# Shaping a nanobody against a Bacteroidota oxidoreductase

A phenylalanine on a beta strand is the only aromatic residue at this site, which belongs to an SDR family NAD(P)-dependent oxidoreductase from Bacteroidota. The binder is a nanobody, numbered sequentially along its chain. All structures here, and all verdicts on whether binding rises, falls or holds, come from computation rather than measurement.

Target sequence: MKNVLVTGANKGIGFEVAKQLAELGYFVFLGCRDLKKGLEAVDSLKELDILNVEALKIDVSDLASVREAASVLTSKIEVLDVLINAGSLESR

Starting nanobody: QVQLVESGGGLVQAGGSLRLSCAASGFTISGYFMAWYRQAPGKEREWVAAIDIDSTYTKYADSVKGRFTISRDNAKNTVYLQMNSLKPEDTAVYYCYVHYRRDYWGQGTQVTVSA

Structure prediction before any mutation:
């Protein structure tokens, strides 16, 4: 199962991208700067029978947060196959 | 060294029950996505059941929904598949799967359901 990180994925375009990639059979790390909102978004996907997802706290504007997220990913996967920064895809 | 070892397979008559076990070693199963797959002779391996990282959600293939139950016992580092109301079409090798760093598979356990 290939690994994907979608940042800014708790709502909007990022959430829909994460959902569609999980439906295609990727394991999706749903990236959100607020872990609580990320967990809620993951629960929403699980209620839709999408279980190949996991929340990841990441704030792409904060280097310390990015380093911490990279450390977590290194412990969980060998290869990150796709990275999508969905926050840059939204007008807000 | 990460290992998944399935057990509990065997020969059973249609309508019977089996419980498969997947004992994990080399990592702690708590916090990881796990699943059961099966492969019948001449067919591709197909997904059967999945359990989320904290065991709150489970999902089943339509062909087994209502008959099979996946569960996790973190204290025993083991995942189970309870199979009830077995049918001949359930005959396959059953594989345990974990998404931990990369894909890991067990060796498989044979389940044979006679008419």
């Amino acid at each position: 199962m290939k690994n994907v990180l979608v940042t800014g994925a708790n709502k909007g375009i990022g959430f829909e991208v994460a959902k569609q990639l999980a439906e295609l059979g990727y394991f999706v790390f749903l990236g959100c700067r607020d872990l609580k909102k990320g967990l809620e978004a993951v629960d929403s996907l699980k209620e839709l029978d999408i279980l190949n997802v996991e929340a990841l706290k990441i704030d792409v504007s904060d280097l310390a947060s990015v380093r911490e997220a990279a450390s977590v990913l290194t412990s969980k996967i060998e290869v990150l196959d796709v990275l999508i920064n969905a926050g840059s895809l939204e007008s807000r | 060294q990460v290992q998944l070892v399935e057990s509990g397979g065997g020969l059973v008559q249609a309508g019977g029950s089996l419980r498969l076990s997947c004992a994990a070693s080399g990592f702690t199963i708590s916090g990881y996505f796990m699943a059961w797959y099966r492969q019948a002779p001449g067919k591709e391996r197909e997904w059967v059941a999945a359990i989320d990282i904290d065991s709150t959600y489970t999902k089943y293939a339509d062909s087994v929904k209502g008959r099979f139950t996946i569960s996790r016992d973190n204290a025993k580092n083991t995942v189970y598949l309870q199979m009830n109301s077995l049918k001949p079409e359930d005959t396959a090798v059953y594989y345990c799967y974990v998404h931990y760093r990369r894909d890991y598979w067990g060796q498989g356990t044979q389940v044979t359901v006679s008419a």

The starting design, our first running best, has no reliable pose on the target.

## Tyr57Ile

What does Tyr57Ile do to predicted binding? Decline. A branched aliphatic side chain replaces an aromatic one in CDR2. Neither version docks convincingly, so contacts cannot explain the result.

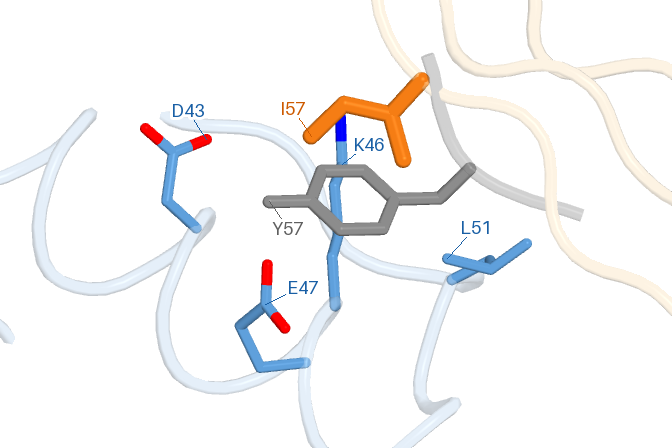
Tyr57Ile near target Lys46, Glu47 and Leu51, with the old side chain gray, the new one orange and target residues blue. Only one of the repeated predictions is pictured each time, with dashes for its possible hydrogen bonds; the text goes by what most predictions agree on, which may be fewer bonds.

## Phe33Lys + Arg102Lys

Could Phe33Lys + Arg102Lys give the binder a tighter hold? No, the predicted hold is looser. CDR1 trades a ring for a positive charge, while CDR3 keeps its charge. With the pose still uncertain, neither substitution can be singled out.

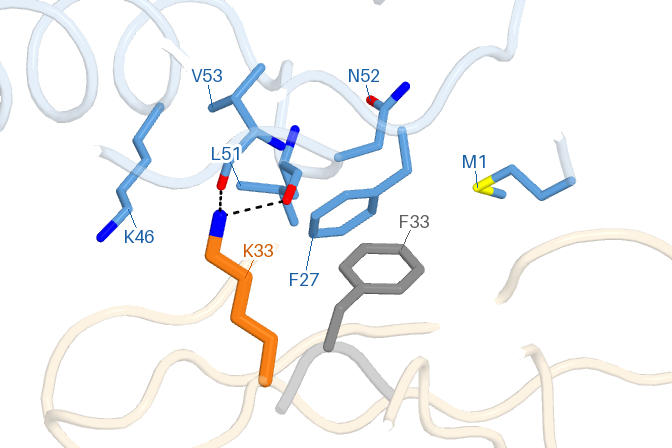
Phe33Lys with target Met1, Phe27, Leu51 and Asn52.

## Phe33Leu + Arg101Tyr

Suppose Phe33Leu + Arg101Tyr were present: would the nanobody be a poorer binder? Yes, it is predicted to be poorer. CDR1 loses a ring and CDR3 loses a charge, but there are again no dependable contacts to interpret. The starting design remains the running best.

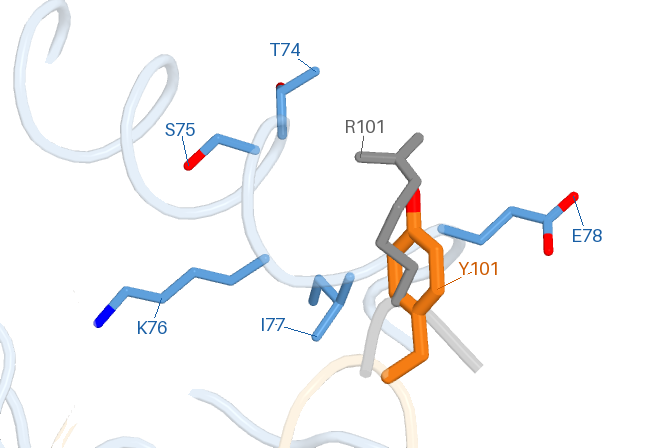
Arg101Tyr beside target residues Thr74 to Glu78.

## Phe33Tyr

Does the binder attach better after Phe33Tyr? Yes, in the model it does, and this candidate becomes the running best. A credible pose appears, with CDR1's Tyr33 resting against target Met1, Phe27, Leu51 and Asn52.

The ring suits this largely hydrophobic patch, and the added hydroxyl may suit its polar edge, although no specific hydrogen bond accounts for the gain.

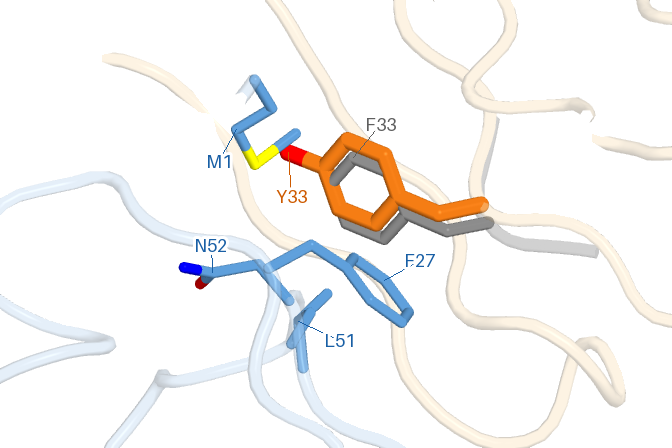
Phe33Tyr among target Met1, Phe27, Leu51 and Asn52.

## Asp52Glu + Arg102Lys

Would Asp52Glu + Arg102Lys tighten or loosen the grip? It is predicted to loosen it greatly. In the running best, CDR2's Asp52 forms a salt bridge with target Lys46 and lies against Lys46 and Leu51, while Arg102 touches target Glu78.

The candidate has no trustworthy pose. Both charges are preserved, so side-chain length or shape probably matters at one or both positions.

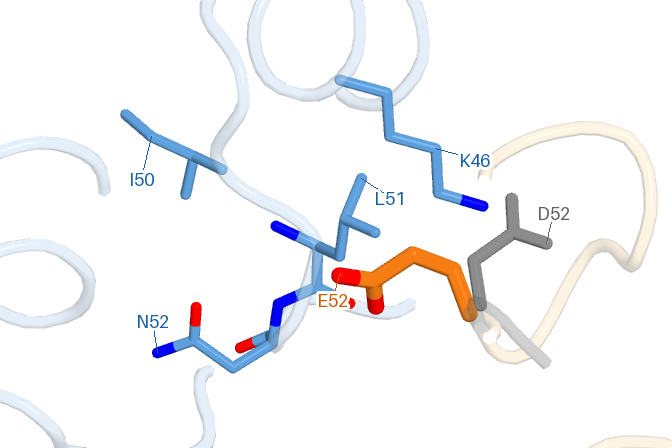
Asp52Glu, laid onto the earlier design's pose, near target Lys46 and Leu51.

## Lys59Asn + Tyr97Leu + Arg102Tyr

Does Lys59Asn + Tyr97Leu + Arg102Tyr leave the target bound more firmly than the running best does? No, less firmly, by prediction. CDR2's Lys59 hydrogen-bonds to the backbone of target Asp49 and leans on Asp49 and Leu51. In CDR3, Tyr97 meets target Met1 and Arg102 meets Glu78.

The candidate's placement is uncertain. Asparagine may be too short to reach Asp49, but any of the three substitutions could be responsible.

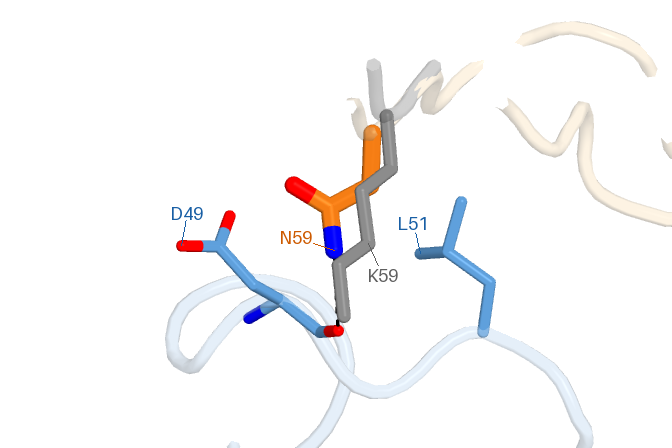
Lys59Asn beside target Asp49 and Leu51.

## Asp52Ile

How would you sum up the predicted effect of Asp52Ile on binding? A steep decline. The pose is no longer reliable. Isoleucine could in principle pack against target Leu51, but it cannot replace the binder aspartate's salt bridge to Lys46. Together with the glutamate candidate, this suggests a need for a short acidic side chain.

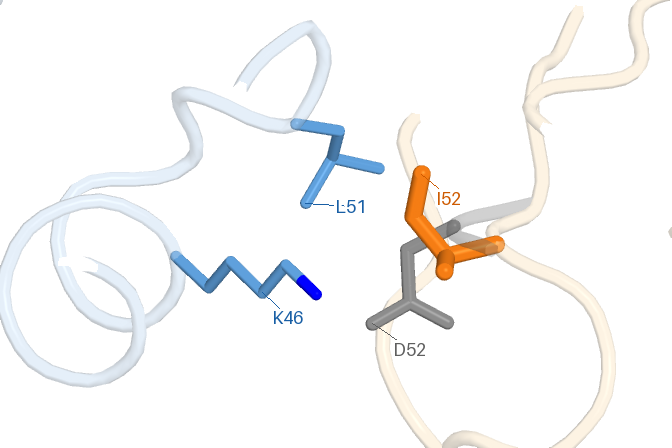
Asp52Ile next to target Lys46 and Leu51.

## Tyr33Asn + Tyr57Trp + Arg101Asp

Could Tyr33Asn + Tyr57Trp + Arg101Asp strengthen the hold? No, the modelled hold is far looser, with no settled pose. Asn33 gives up the ring that lies against target Phe27. Trp57 adds bulk where Tyr57 fits against target Lys46, Glu47 and Leu51.

Asp101 replaces an arginine that hydrogen-bonds to the backbone of target Thr74 and Ser75, packs along Lys76 to Glu78, and pairs its main chain with those of Lys76 and Glu78. An acid would probably suit that helix end poorly, though the three effects cannot be separated.

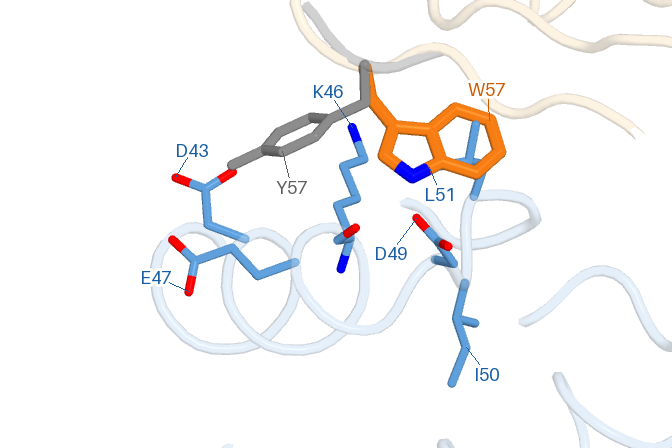
Tyr57Trp, laid onto the earlier design's pose, near target Lys46, Glu47 and Leu51.

## Tyr57Phe

With Tyr57Phe in place, would this be a poorer binder? Yes, the prediction is poorer. Only a hydroxyl is removed, yet the pose becomes doubtful. Binder Tyr57 borders charged Lys46 and Glu47 as well as hydrophobic Leu51, so a ring with a polar tip may suit this mixed surface better than phenylalanine or isoleucine.

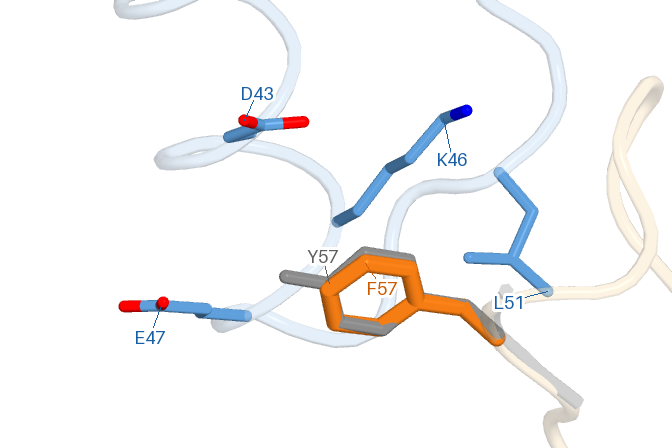
Tyr57Phe with target Asp43, Lys46, Glu47 and Leu51.

## Tyr100Ala

After Tyr100Ala, does the binder attach better than before? Yes, it is predicted to, and the substitution joins the running best. CDR3's Tyr100 only grazes target Lys76, and alanine lightly brushes Lys76 and Ile77.

The neighboring Arg101 gains a hydrogen bond to the Ile77 backbone, while losing its bond to Ser75 and its packing on Glu78. Removing a little-used ring may let the loop settle more comfortably.

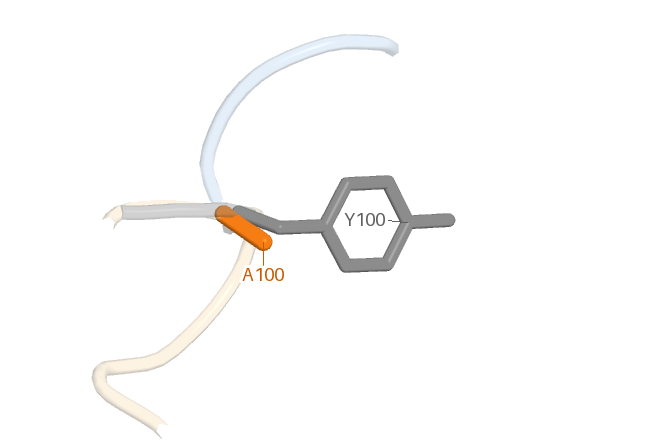
Tyr100Ala, with no target residue close enough to be drawn.

## Tyr33Phe + Thr58Arg + Asp103Phe

Would Tyr33Phe + Thr58Arg + Asp103Phe tighten the grip or loosen it? Loosen it sharply, according to the model, which can no longer place the binder with confidence. Arg58 puts a long, charged side chain where threonine skims target Leu51, and Phe103 replaces an aspartate that hydrogen-bonds to the backbone of target Met1. Phe33 undoes an earlier gain, making it a likely contributor, though it is not isolated here.

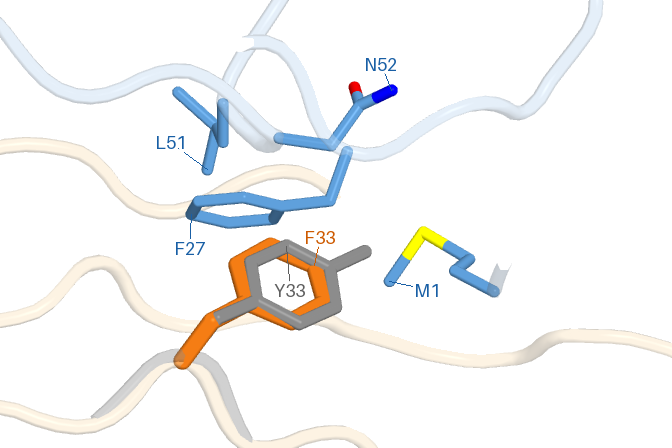
Tyr33Phe, laid onto the earlier design's pose, among target Met1, Phe27, Leu51 and Asn52.

## Ala50Phe

Is the target bound more firmly with Ala50Phe? No, much less firmly in the prediction. CDR2's Ala50 makes only slight contact with target Leu51, and the phenylalanine candidate has no dependable pose. The ring probably crowds Leu51 or the binder side chains gathered around it.

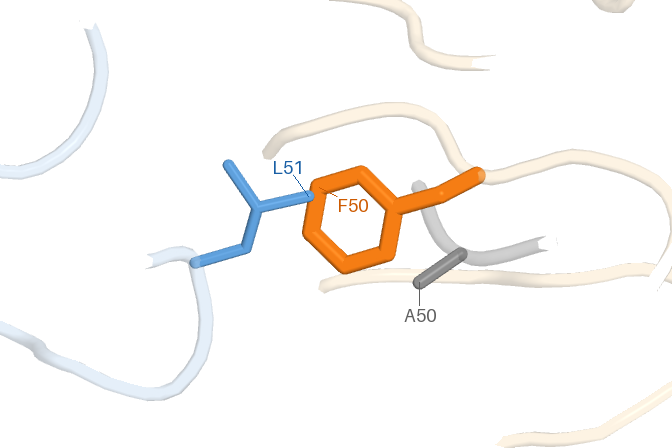
Ala50Phe beside target Leu51.

## Ile53Val + Ser55Gly + Thr56Ile

What verdict describes predicted binding after Ile53Val + Ser55Gly + Thr56Ile? Improvement. All three CDR2 substitutions are carried forward. Binder Ile53 rests on target Glu54, whereas Val53 rests on Phe27, a more natural partner for a hydrophobic side chain. Binder Asp54 also gains a salt bridge to target Lys46.

Positions 55 and 56 make no lasting contact before or after, though glycine may help the loop turn. The credit belongs to the group.

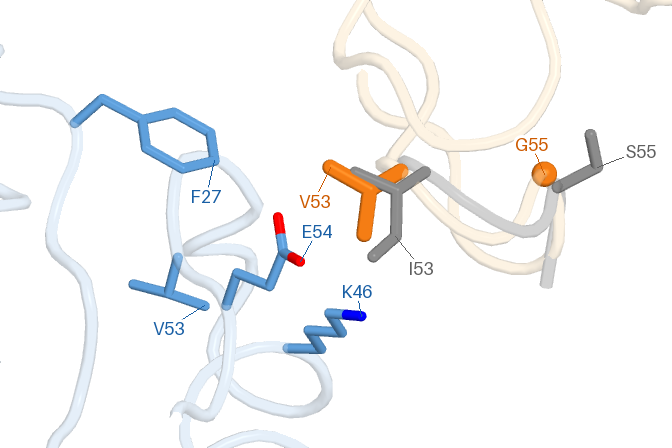
Ile53Val and Ser55Gly with target Phe27, Lys46 and Glu54.

## Val53Arg

Could Val53Arg give a tighter hold on the target? No, a looser one is expected. The arginine forms a salt bridge with target Glu54, but it gives up the packing on Phe27 and approaches the like charge of Lys76.

Elsewhere, binder Asp54 loses its bridge to Lys46, Asp52 leaves Leu51, and Arg101 loses its main-chain bond with Lys76. The new ion pair apparently cannot offset these costs, and valine stays.

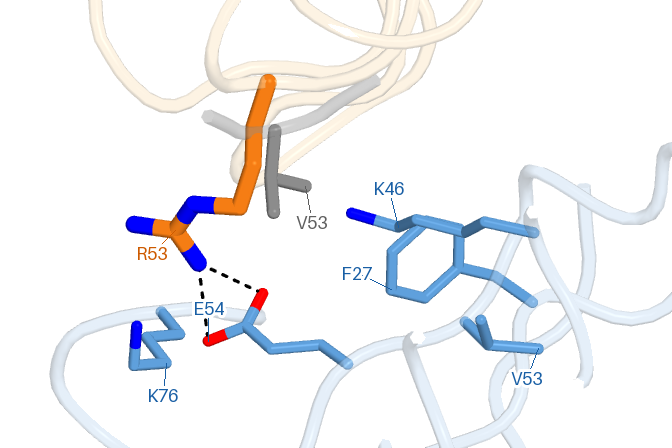
Val53Arg near target Phe27, Glu54 and Lys76.

## Arg102Lys

Suppose Arg102Lys were made alone: would binding be poorer? No, it is predicted to be about as good, and the running best keeps its arginine. Binder Arg102 now both touches and forms a salt bridge with target Glu78, while lysine retains only the packing.

That bridge therefore seems to add little. The result also hints that the partner substitutions drove the earlier losses involving Arg102Lys, though those arose in different backgrounds.

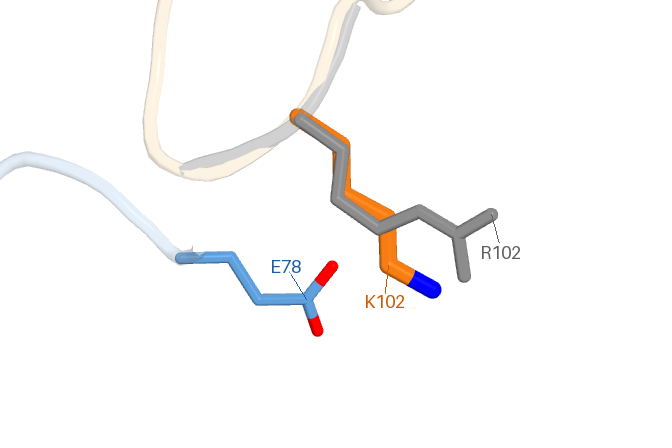
Arg102Lys beside target Glu78.

## Tyr32His + Met34Ser

Does the binder attach better with Tyr32His + Met34Ser? Yes, by prediction it does, and both substitutions are kept. Neither CDR1 position touches the target consistently before or after, so contacts do not explain the gain. They flank Tyr33 and might affect how the loop presents it.

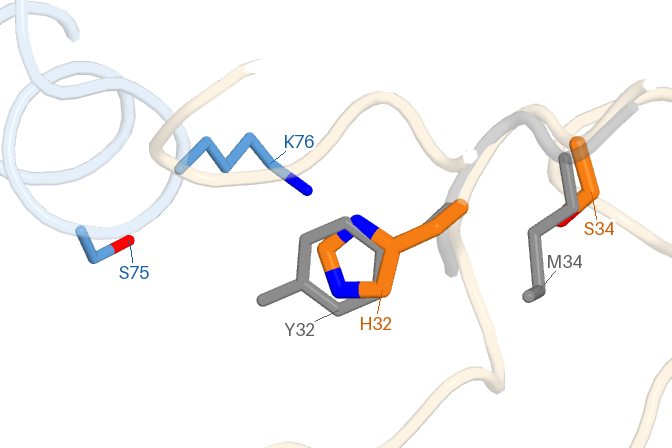
Tyr32His and Met34Ser with target Ser75 and Lys76.

## What this target wants from a binder

The best design overall combines Tyr32His + Phe33Tyr + Met34Ser + Ile53Val + Ser55Gly + Thr56Ile + Tyr100Ala. Its predicted binding is far better than that of the start, and its interface is modelled with confidence.

Final nanobody: QVQLVESGGGLVQAGGSLRLSCAASGFTISGHYSAWYRQAPGKEREWVAAIDVDGIYTKYADSVKGRFTISRDNAKNTVYLQMNSLKPEDTAVYYCYVHARRDYWGQGTQVTVSA

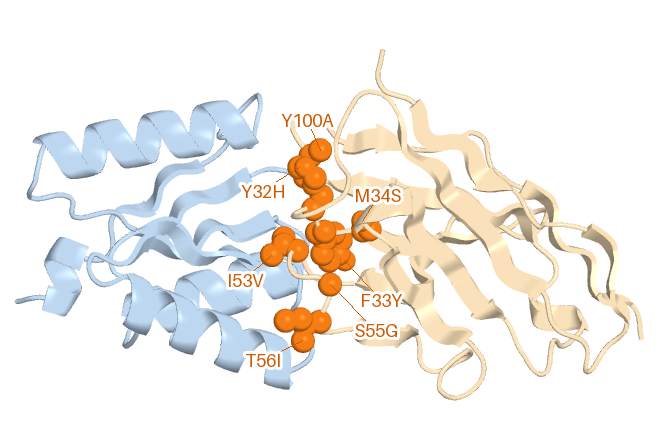
The whole final complex, with the target pale blue, the binder pale orange and side chains that differ from the start as orange spheres.

The predictions favor covering the target's Met1, Phe27 and Leu51 with tyrosine at binder position 33, supported by a compact hydrophobic residue at 53. Around target Lys46, they favor aspartates at 52 and 54 and tyrosine at 57, with Lys59 reaching the Asp49 backbone.

In CDR3, the favored design uses Arg101 to hydrogen-bond with the backbone of target Thr74, Ile77 and Glu78. Tyr97 and Asp103 bond to the Met1 backbone, while His99 packs against Met1 and Phe27 and bonds to Asn3. None of these four is tested alone. Position 100 does better with alanine than tyrosine, and 102 accepts arginine or lysine.

The predictions argue against bulk at binder position 50, a hydrophobic replacement at 52, arginine at 53, and losing the hydroxyl of either Tyr33 or Tyr57.